# Side-chain replacements in a minibinder against a cyclic nucleotide-binding domain-containing protein

The target was a cyclic nucleotide-binding domain-containing protein from Planctomycetota, possibly just one domain of it. Its site combined aromatic and aliphatic side chains on beta strands with neighbouring loops and several charged residues.

Target sequence: MKVELVRAELQRLLRQSPFRTFIITLKGGERAIIEHPENVAWDPRPGSSSDFYVLTGSLRLFSTFADVSSVAILSGGGDVPGEAIAE

Starting binder, a helical design of 94 residues: MEEELERLLEMLKDQDLSRSERERIIDRAEELANRLVDEKLAGYSKKVREKAKRMFHQMFIILRRITRKPPPEIPTVDELIDDMEEVAEEVEAQ

Co-folded model of the target and the binder:
């Protein structure tokens, strides 16, 4: 998946209102549950970053956009059973 | 320097910090984290050291913005050292 497309999709999800929890899945199978836009960052300067950082709960994840296999809204993959998914 | 950085990270756990206090602590912590990268990764290329610094810069962006409770766990200095060494190992493996 192209870095630009992944970055644009992540930015779209991080800017949504109301915010909907989404999951970043990496090609190695690692998953990060993003419950708030403040838990993800990258350098926004054009051409400056192919990397991003997630800091949520006990998770410290530094990865590349190229390593992302999917990004999915949690509620869109099936109904949440009425409790928040932790981390 | 590691002792000062550890103390600053410990201070960030205090959820009653004002915004200006938090920003000052993070500014100093990032300065020290960058020095720690240069120290611990002195045997690696500038590319490797700059990547580790970029990782920490991004982490500190998040720490400046956090308003939700409970906040993410603040890493220890030992965890920062582990993370930068992991970056170095990944770059060297390529």
């Amino acid at each position: 998946m192209k870095v630009e497309l992944v970055r644009a999709e992540l930015q779209r999800l991080l800017r949504q209102s109301p915010f909907r929890t989404f999951i970043i899945t990496l090609k190695g199978g690692e998953r990060a549950i993003i419950e708030h836009p403040e838990n993800v960052a990258w350098d926004p300067r054009p051409g400056s970053s192919s990397d991003f950082y997630v800091l949520t709960g006990s998770l410290r994840l530094f990865s590349t956009f190229a390593d992302v296999s999917s990004v999915a809204i949690l509620s869109g993959g099936g109904d949440v059973p009425g409790e928040a998914i932790a981390e | 320097m590691e002792e000062e950085l550890e103390r600053l990270l410990e201070m960030l756990k205090d959820q009653d910090l004002s915004r200006s206090e938090r920003e000052r602590i993070i500014d100093r912590a990032e300065e020290l984290a960058n020095r720690l990268v240069d120290e611990k990764l002195a045997g690696y290329s500038k590319k490797v050291r700059e990547k580790a610094k970029r990782m920490f810069h991004q982490m500190f962006i998040i720490l400046r913005r956090i308003t939700r409770k409970p906040p993410p766990e603040i890493p220890t200095v030992d965890e920062l050292i582990d993370d930068m060494e992991e970056v170095a190992e990944e770059v060297e493996a390529q």

All structures were models, and each gain, loss or tie in binding was computed rather than measured.

The binder's third helix lay across target Ala41, Tyr53, Leu55 and Phe62. The following loop ran past target Glu38 and Gly57, and the fourth helix faced target Arg60. Each variant was made from, and compared with, the best design so far, called the parent.

## Methionine 59 to phenylalanine

Phenylalanine at binder position 59 decreased predicted affinity. Met59 had rested against target Tyr53, and the ring kept that contact while also reaching Leu55. However, binder Leu63 lost target Leu55, and binder Thr67 lost a hydrogen bond to target Glu38. The rigid ring may have crowded a space that suited flexible methionine.

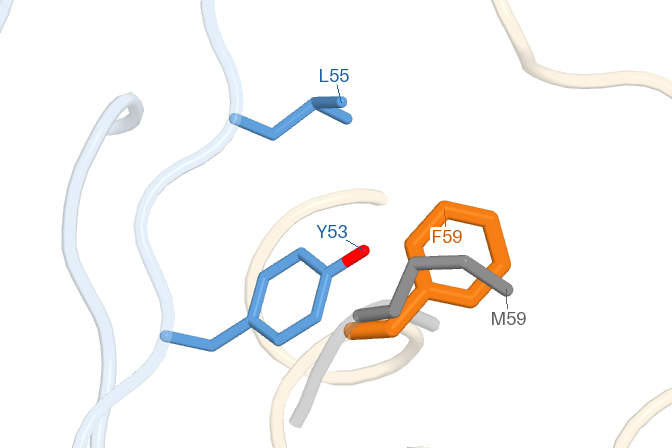
Methionine 59 to phenylalanine beside target Tyr53 and Leu55, with the old side chain gray, the new one orange and target residues blue. In every panel, a dashed line is a polar contact in that particular model; the text follows the consensus of the predictions, so the two can differ.

## Aspartate 83 to asparagine

Predicted affinity also decreased with asparagine at position 83. Binder Asp83 had formed a salt bridge with target Arg60. The similarly sized but neutral amide instead hydrogen bonded to target Tyr53 and the Arg60 backbone, which apparently did not make up for the lost charge pair.

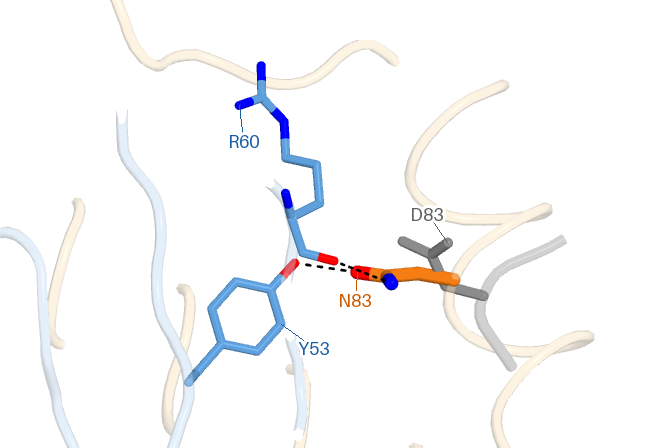
Aspartate 83 to asparagine, with target Tyr53 and Arg60.

## Aspartate 83 to histidine

Histidine at the same position gave another decrease in predicted affinity. It hydrogen bonded to target Tyr53 and leaned against Arg60, but formed no salt bridge. Both replacements at this position thus suggested that the negative charge mattered. The parent kept Asp83.

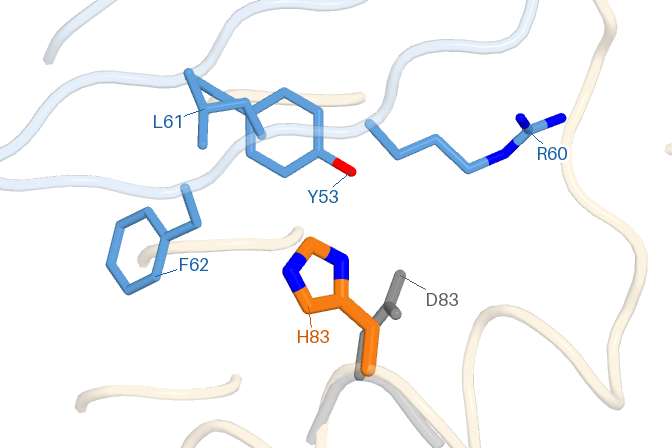
Aspartate 83 to histidine, near target Tyr53, Arg60 and Phe62.

## Leucine 63 to valine

Shortening binder Leu63 to valine left predicted affinity about the same. Leucine had sat against target Leu55, whereas valine only grazed it, so this contact seemed to contribute little. The parent was retained.

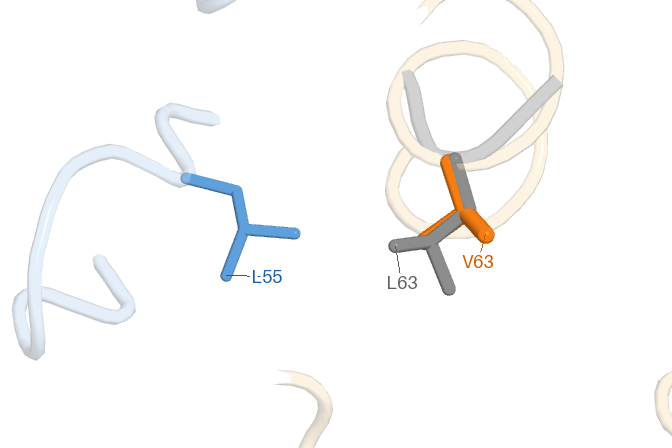
Leucine 63 to valine, with target Leu55.

## Isoleucine 66 to leucine, arginine 68 to tryptophan and proline 72 to leucine

Together, Leu66, Trp68 and Leu72 made no clear difference to predicted affinity. Binder Leu66 had less contact with target Glu38 than isoleucine had. Trp68 lost arginine's hydrogen bond to target His36 but still lay against His36 and Glu38, while Leu72 covered target Leu55 and Thr56 as proline had. The loop appeared tolerant, although opposing effects could have cancelled. None of these replacements was kept.

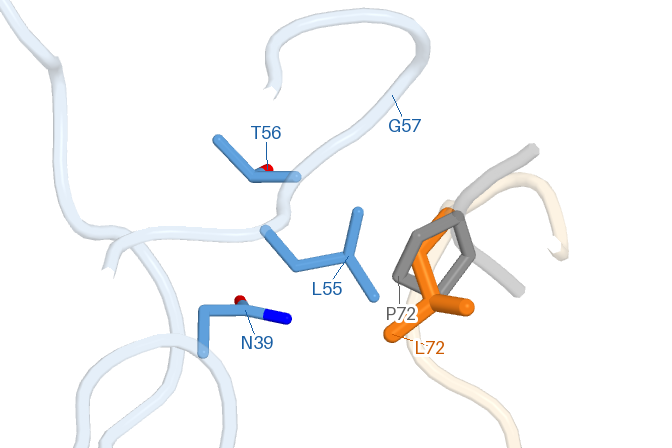
Proline 72 to leucine, with target Asn39, Leu55, Thr56 and Gly57.

## Isoleucine 62 to lysine, arginine 68 to lysine and proline 72 to leucine

Combining Lys62, Lys68 and Leu72 decreased predicted affinity sharply. Binder Ile62 had nestled among target residues including Ala41, Tyr53 and Leu55. Lysine left the latter two and hydrogen bonded to the backbone of target Val40. Binder Lys68 made no lasting contact, and Leu72 retained only target Thr56.

The binder also shifted, breaking the salt bridge from its Arg54 to target Asp51. A charge in the hydrophobic patch was a plausible cause, but no variant tested Lys62 alone.

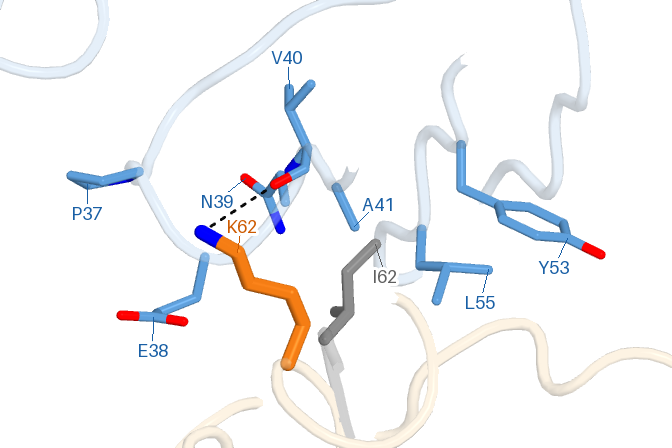
Isoleucine 62 to lysine, with target residues including Glu38, Val40, Ala41, Tyr53 and Leu55.

## Methionine 55 to glutamate

Glutamate at position 55 caused a large decrease in predicted affinity. Binder Met55 had lain against the rings of target Tyr53 and Phe62. The variant could not be placed reliably on the target, so its contacts were unknown. Burying a carboxylate against those rings would probably have cost hydration without supplying a compensating charge.

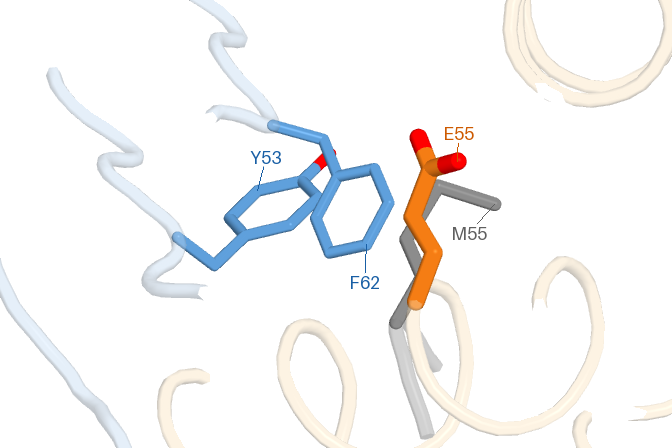
Methionine 55 to glutamate, with target Tyr53 and Phe62.

## Methionine 55 to lysine, isoleucine 66 to alanine and aspartate 83 to lysine

Predicted affinity decreased steeply with Lys55, Ala66 and Lys83, and the binding arrangement was again uncertain. The variant put a charge where methionine had met the target's aromatic rings, trimmed a side chain that had touched target Glu38, and reversed the charge facing target Arg60. Earlier results made positions 55 and 83 suspects, but their effects could not be separated.

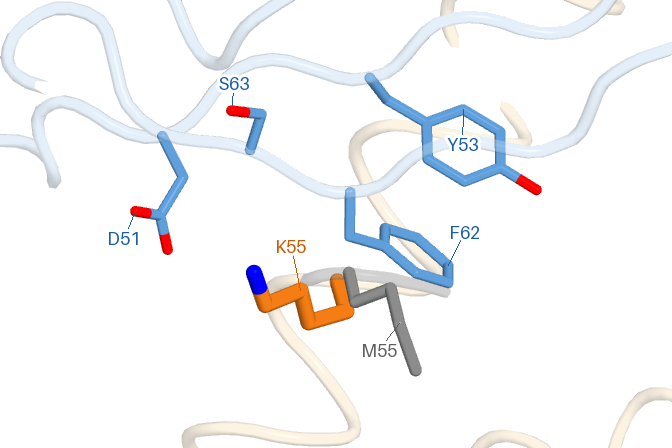
Methionine 55 to lysine, near target Asp51, Tyr53 and Phe62.

## Glutamine 58 to tyrosine, isoleucine 62 to valine and leucine 80 to methionine

The combination of Tyr58, Val62 and Met80 increased predicted affinity. Binder Gln58 had touched target Trp42, Phe52 and Tyr53. Tyrosine spread across target Ala41, Trp42, Asp43, Asp51, Tyr53 and Phe62, and hydrogen bonded to the Asp43 backbone. The smaller binder Val62 retained target Asn39 and Leu55, while position 80 stayed out of the interface.

Fuller coverage of the aromatic patch could explain the gain, although no replacement was isolated. All three were carried into the new parent.

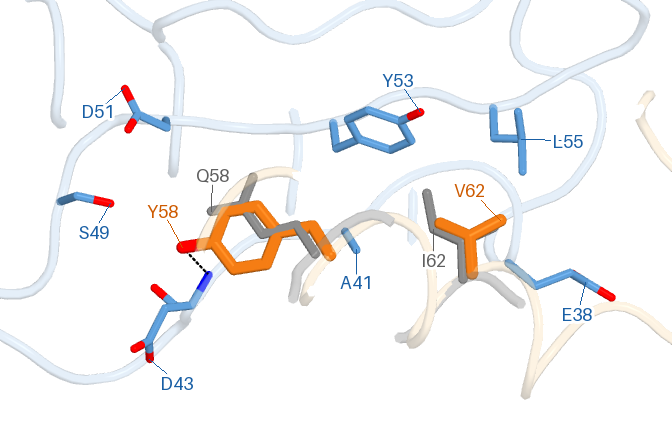
Glutamine 58 to tyrosine and isoleucine 62 to valine, with target residues including Ala41, Asp43, Asp51, Tyr53 and Leu55.

## Arginine 19 to glutamate

Reversing the charge with glutamate at position 19 left predicted affinity essentially unchanged. Neither side chain, on the binder's second helix, engaged the target, and the parent kept arginine.

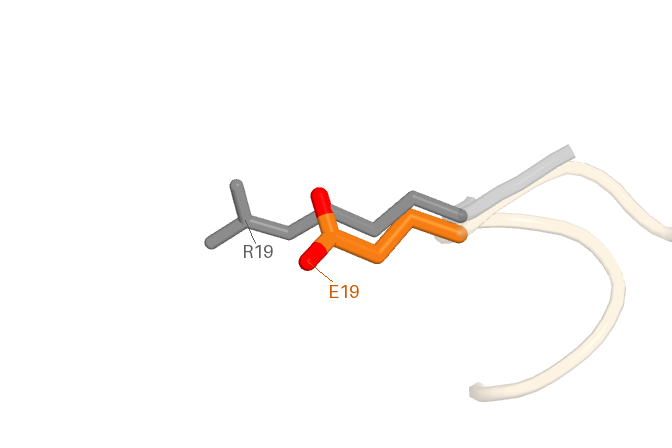
Arginine 19 to glutamate, with no target residue near enough to draw.

## Isoleucine 74 to valine

With valine at position 74, predicted affinity held about level. Neither side chain at this binder loop position consistently touched the target. Elsewhere, binder Arg68 gained a salt bridge to target Glu38 and binder Tyr58 lost its hydrogen bond to target Asp43. Valine was not adopted.

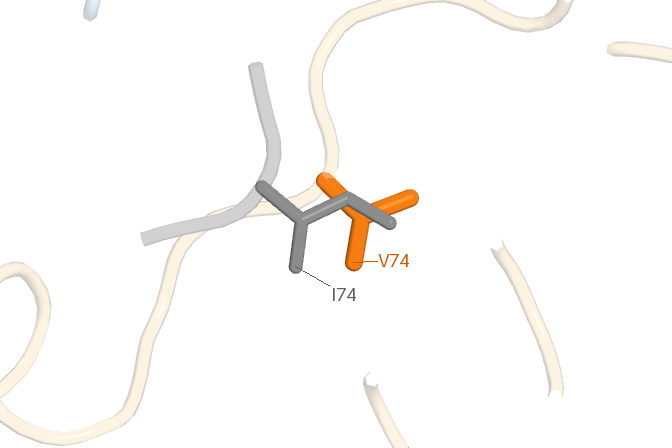
Isoleucine 74 to valine, with no target residue within drawing range.

## Histidine 57 to lysine

Lysine at position 57 increased predicted affinity. Binder His57, on the third helix, had made no persistent contact, and lysine merely came near target Arg45, another positive charge. The contacts therefore did not explain the gain. This variant became the parent.

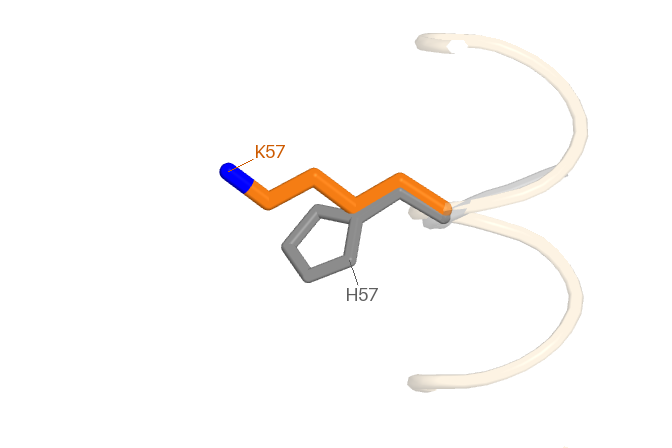
Histidine 57 to lysine, with no target residue close enough to show.

## Glutamate 73 to valine

Predicted affinity was preserved with valine at position 73. Like binder Glu73, it touched target Gly57 and Ser58 and made a main-chain hydrogen bond to the Gly57 backbone. That bond did not require a particular side chain, which probably explained the tolerance. The parent stayed as it was.

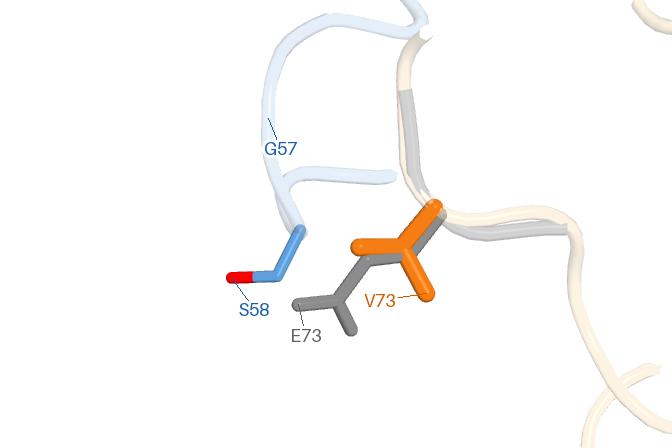
Glutamate 73 to valine, with target Gly57 and Ser58.

## Glutamate 89 to arginine

Arginine at position 89 had no appreciable effect on predicted affinity and was not kept. Although it sat on the binder's fourth helix with Asp83, neither it nor the original glutamate engaged the target.

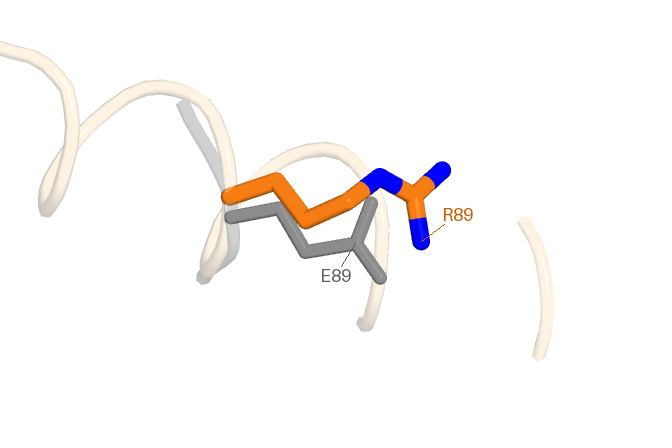
Glutamate 89 to arginine, with no target residue near enough to appear.

## Arginine 54 to histidine

Histidine at position 54 decreased predicted affinity greatly. Binder Arg54 had formed a salt bridge with target Asp51 and a hydrogen bond with Ser49. The shorter, mostly neutral histidine held neither, and nearby binder Tyr58 lost some contacts too. Binder Lys51 picked up a salt bridge to target Asp51, but this apparently could not substitute for arginine's reach and hydrogen bonding.

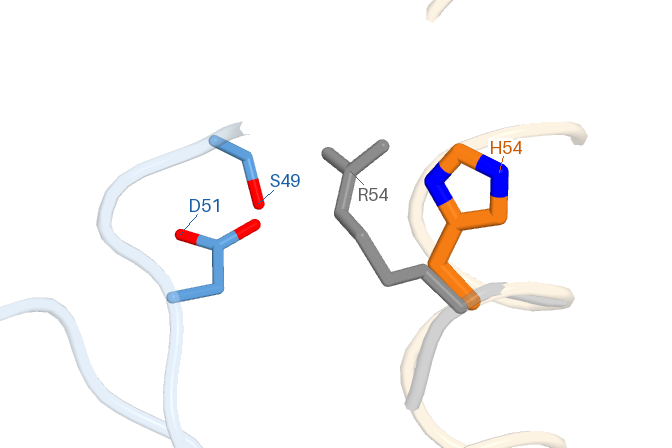
Arginine 54 to histidine, with target Ser49 and Asp51.

## Serine 20 to glutamate

Glutamate at position 20 left predicted affinity much as it was. Like its neighbour Arg19, this binder position lay outside the interface with either side chain, and the parent kept serine.

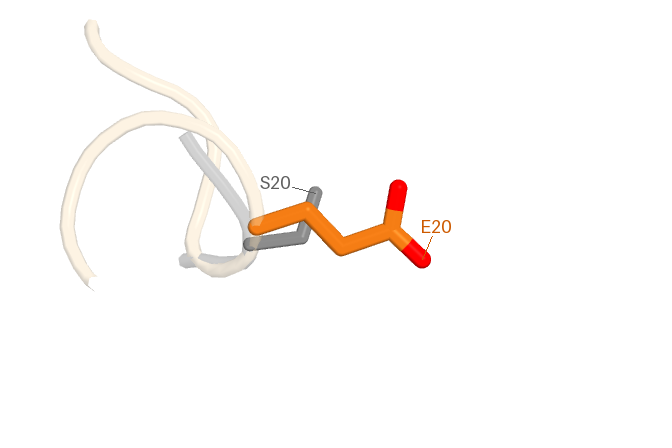
Serine 20 to glutamate, with no target residue in drawing range.

## Tyrosine 58 to leucine

Predicted affinity increased with leucine at position 58. It retained target Ala41, Trp42, Asp51, Phe52 and Tyr53, while giving up Phe62 and the hydrogen bond to Asp43. Binder Lys51 gained a salt bridge to target Asp51, and binder Val62 gained contact with target Ala41.

A wholly nonpolar side chain may have suited this patch better, with tyrosine's hydrogen bond not repaying the cost of burying its hydroxyl. Leu58 was carried forward.

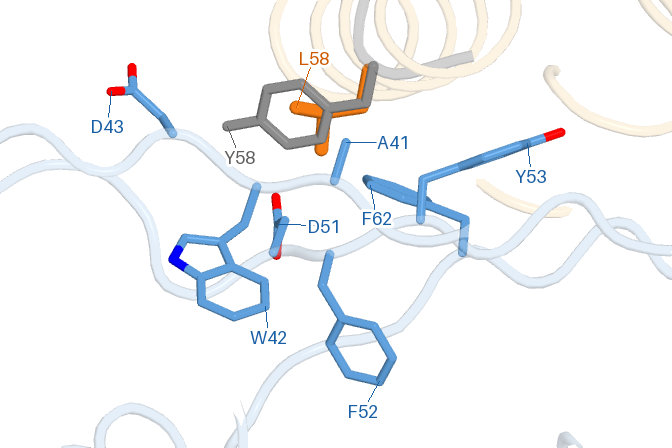
Tyrosine 58 to leucine, with target residues including Ala41, Trp42, Asp43, Phe52 and Tyr53.

## Leucine 58 to phenylalanine

Phenylalanine at position 58 roughly matched the parent's predicted affinity. The ring kept leucine's partners and also reached target Asp43 and Phe62, while binder Val62 lost target Ala41. The tie suggested that nonpolar character mattered more here than size. Leucine stayed.

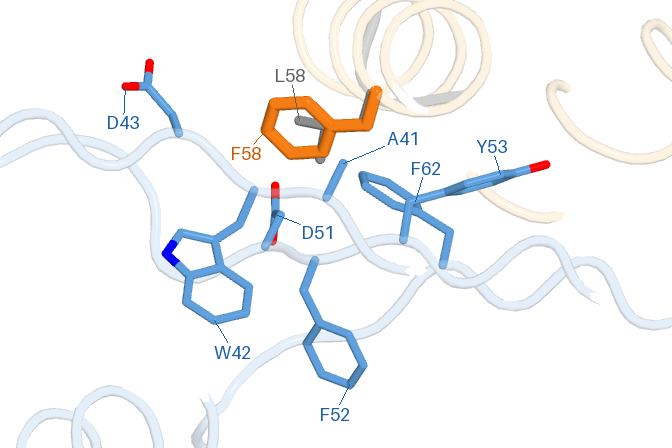
Leucine 58 to phenylalanine, with target residues including Trp42, Asp43, Tyr53 and Phe62.

## The best design and what the predictions favored

The best design carried histidine 57 to lysine, glutamine 58 to leucine, isoleucine 62 to valine and leucine 80 to methionine. Its predicted affinity was far above the starting binder's, and its interface was modelled with confidence.

Final sequence: MEEELERLLEMLKDQDLSRSERERIIDRAEELANRLVDEKLAGYSKKVREKAKRMFKLMFIVLRRITRKPPPEIPTVDEMIDDMEEVAEEVEAQ

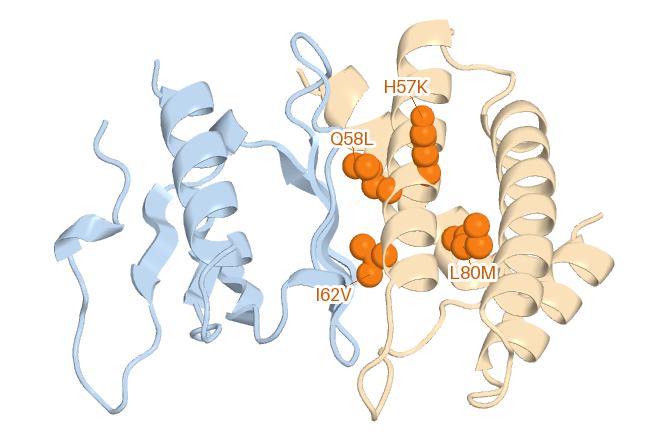
The final complex, with the target pale blue, the binder pale orange and side chains that differ from the start as orange spheres.

The predictions favored a nonpolar face on the binder's third helix, covering target Ala41, Trp42, Tyr53, Leu55 and Phe62. That meant methionine at 55 and 59, leucine or phenylalanine at 58, and valine or isoleucine at 62. Flanking this face, they favored binder Arg54 against target Asp51 and Ser49, and binder Asp83 against target Arg60. Lys57 was also preferred, for no evident structural reason. Position 63, the tested loop positions and those outside the interface were generally more forgiving.

The changes to avoid, by these predictions, were charges at binder position 55 and probably 62, phenylalanine at 59, and loss of the salt bridges from positions 54 and 83.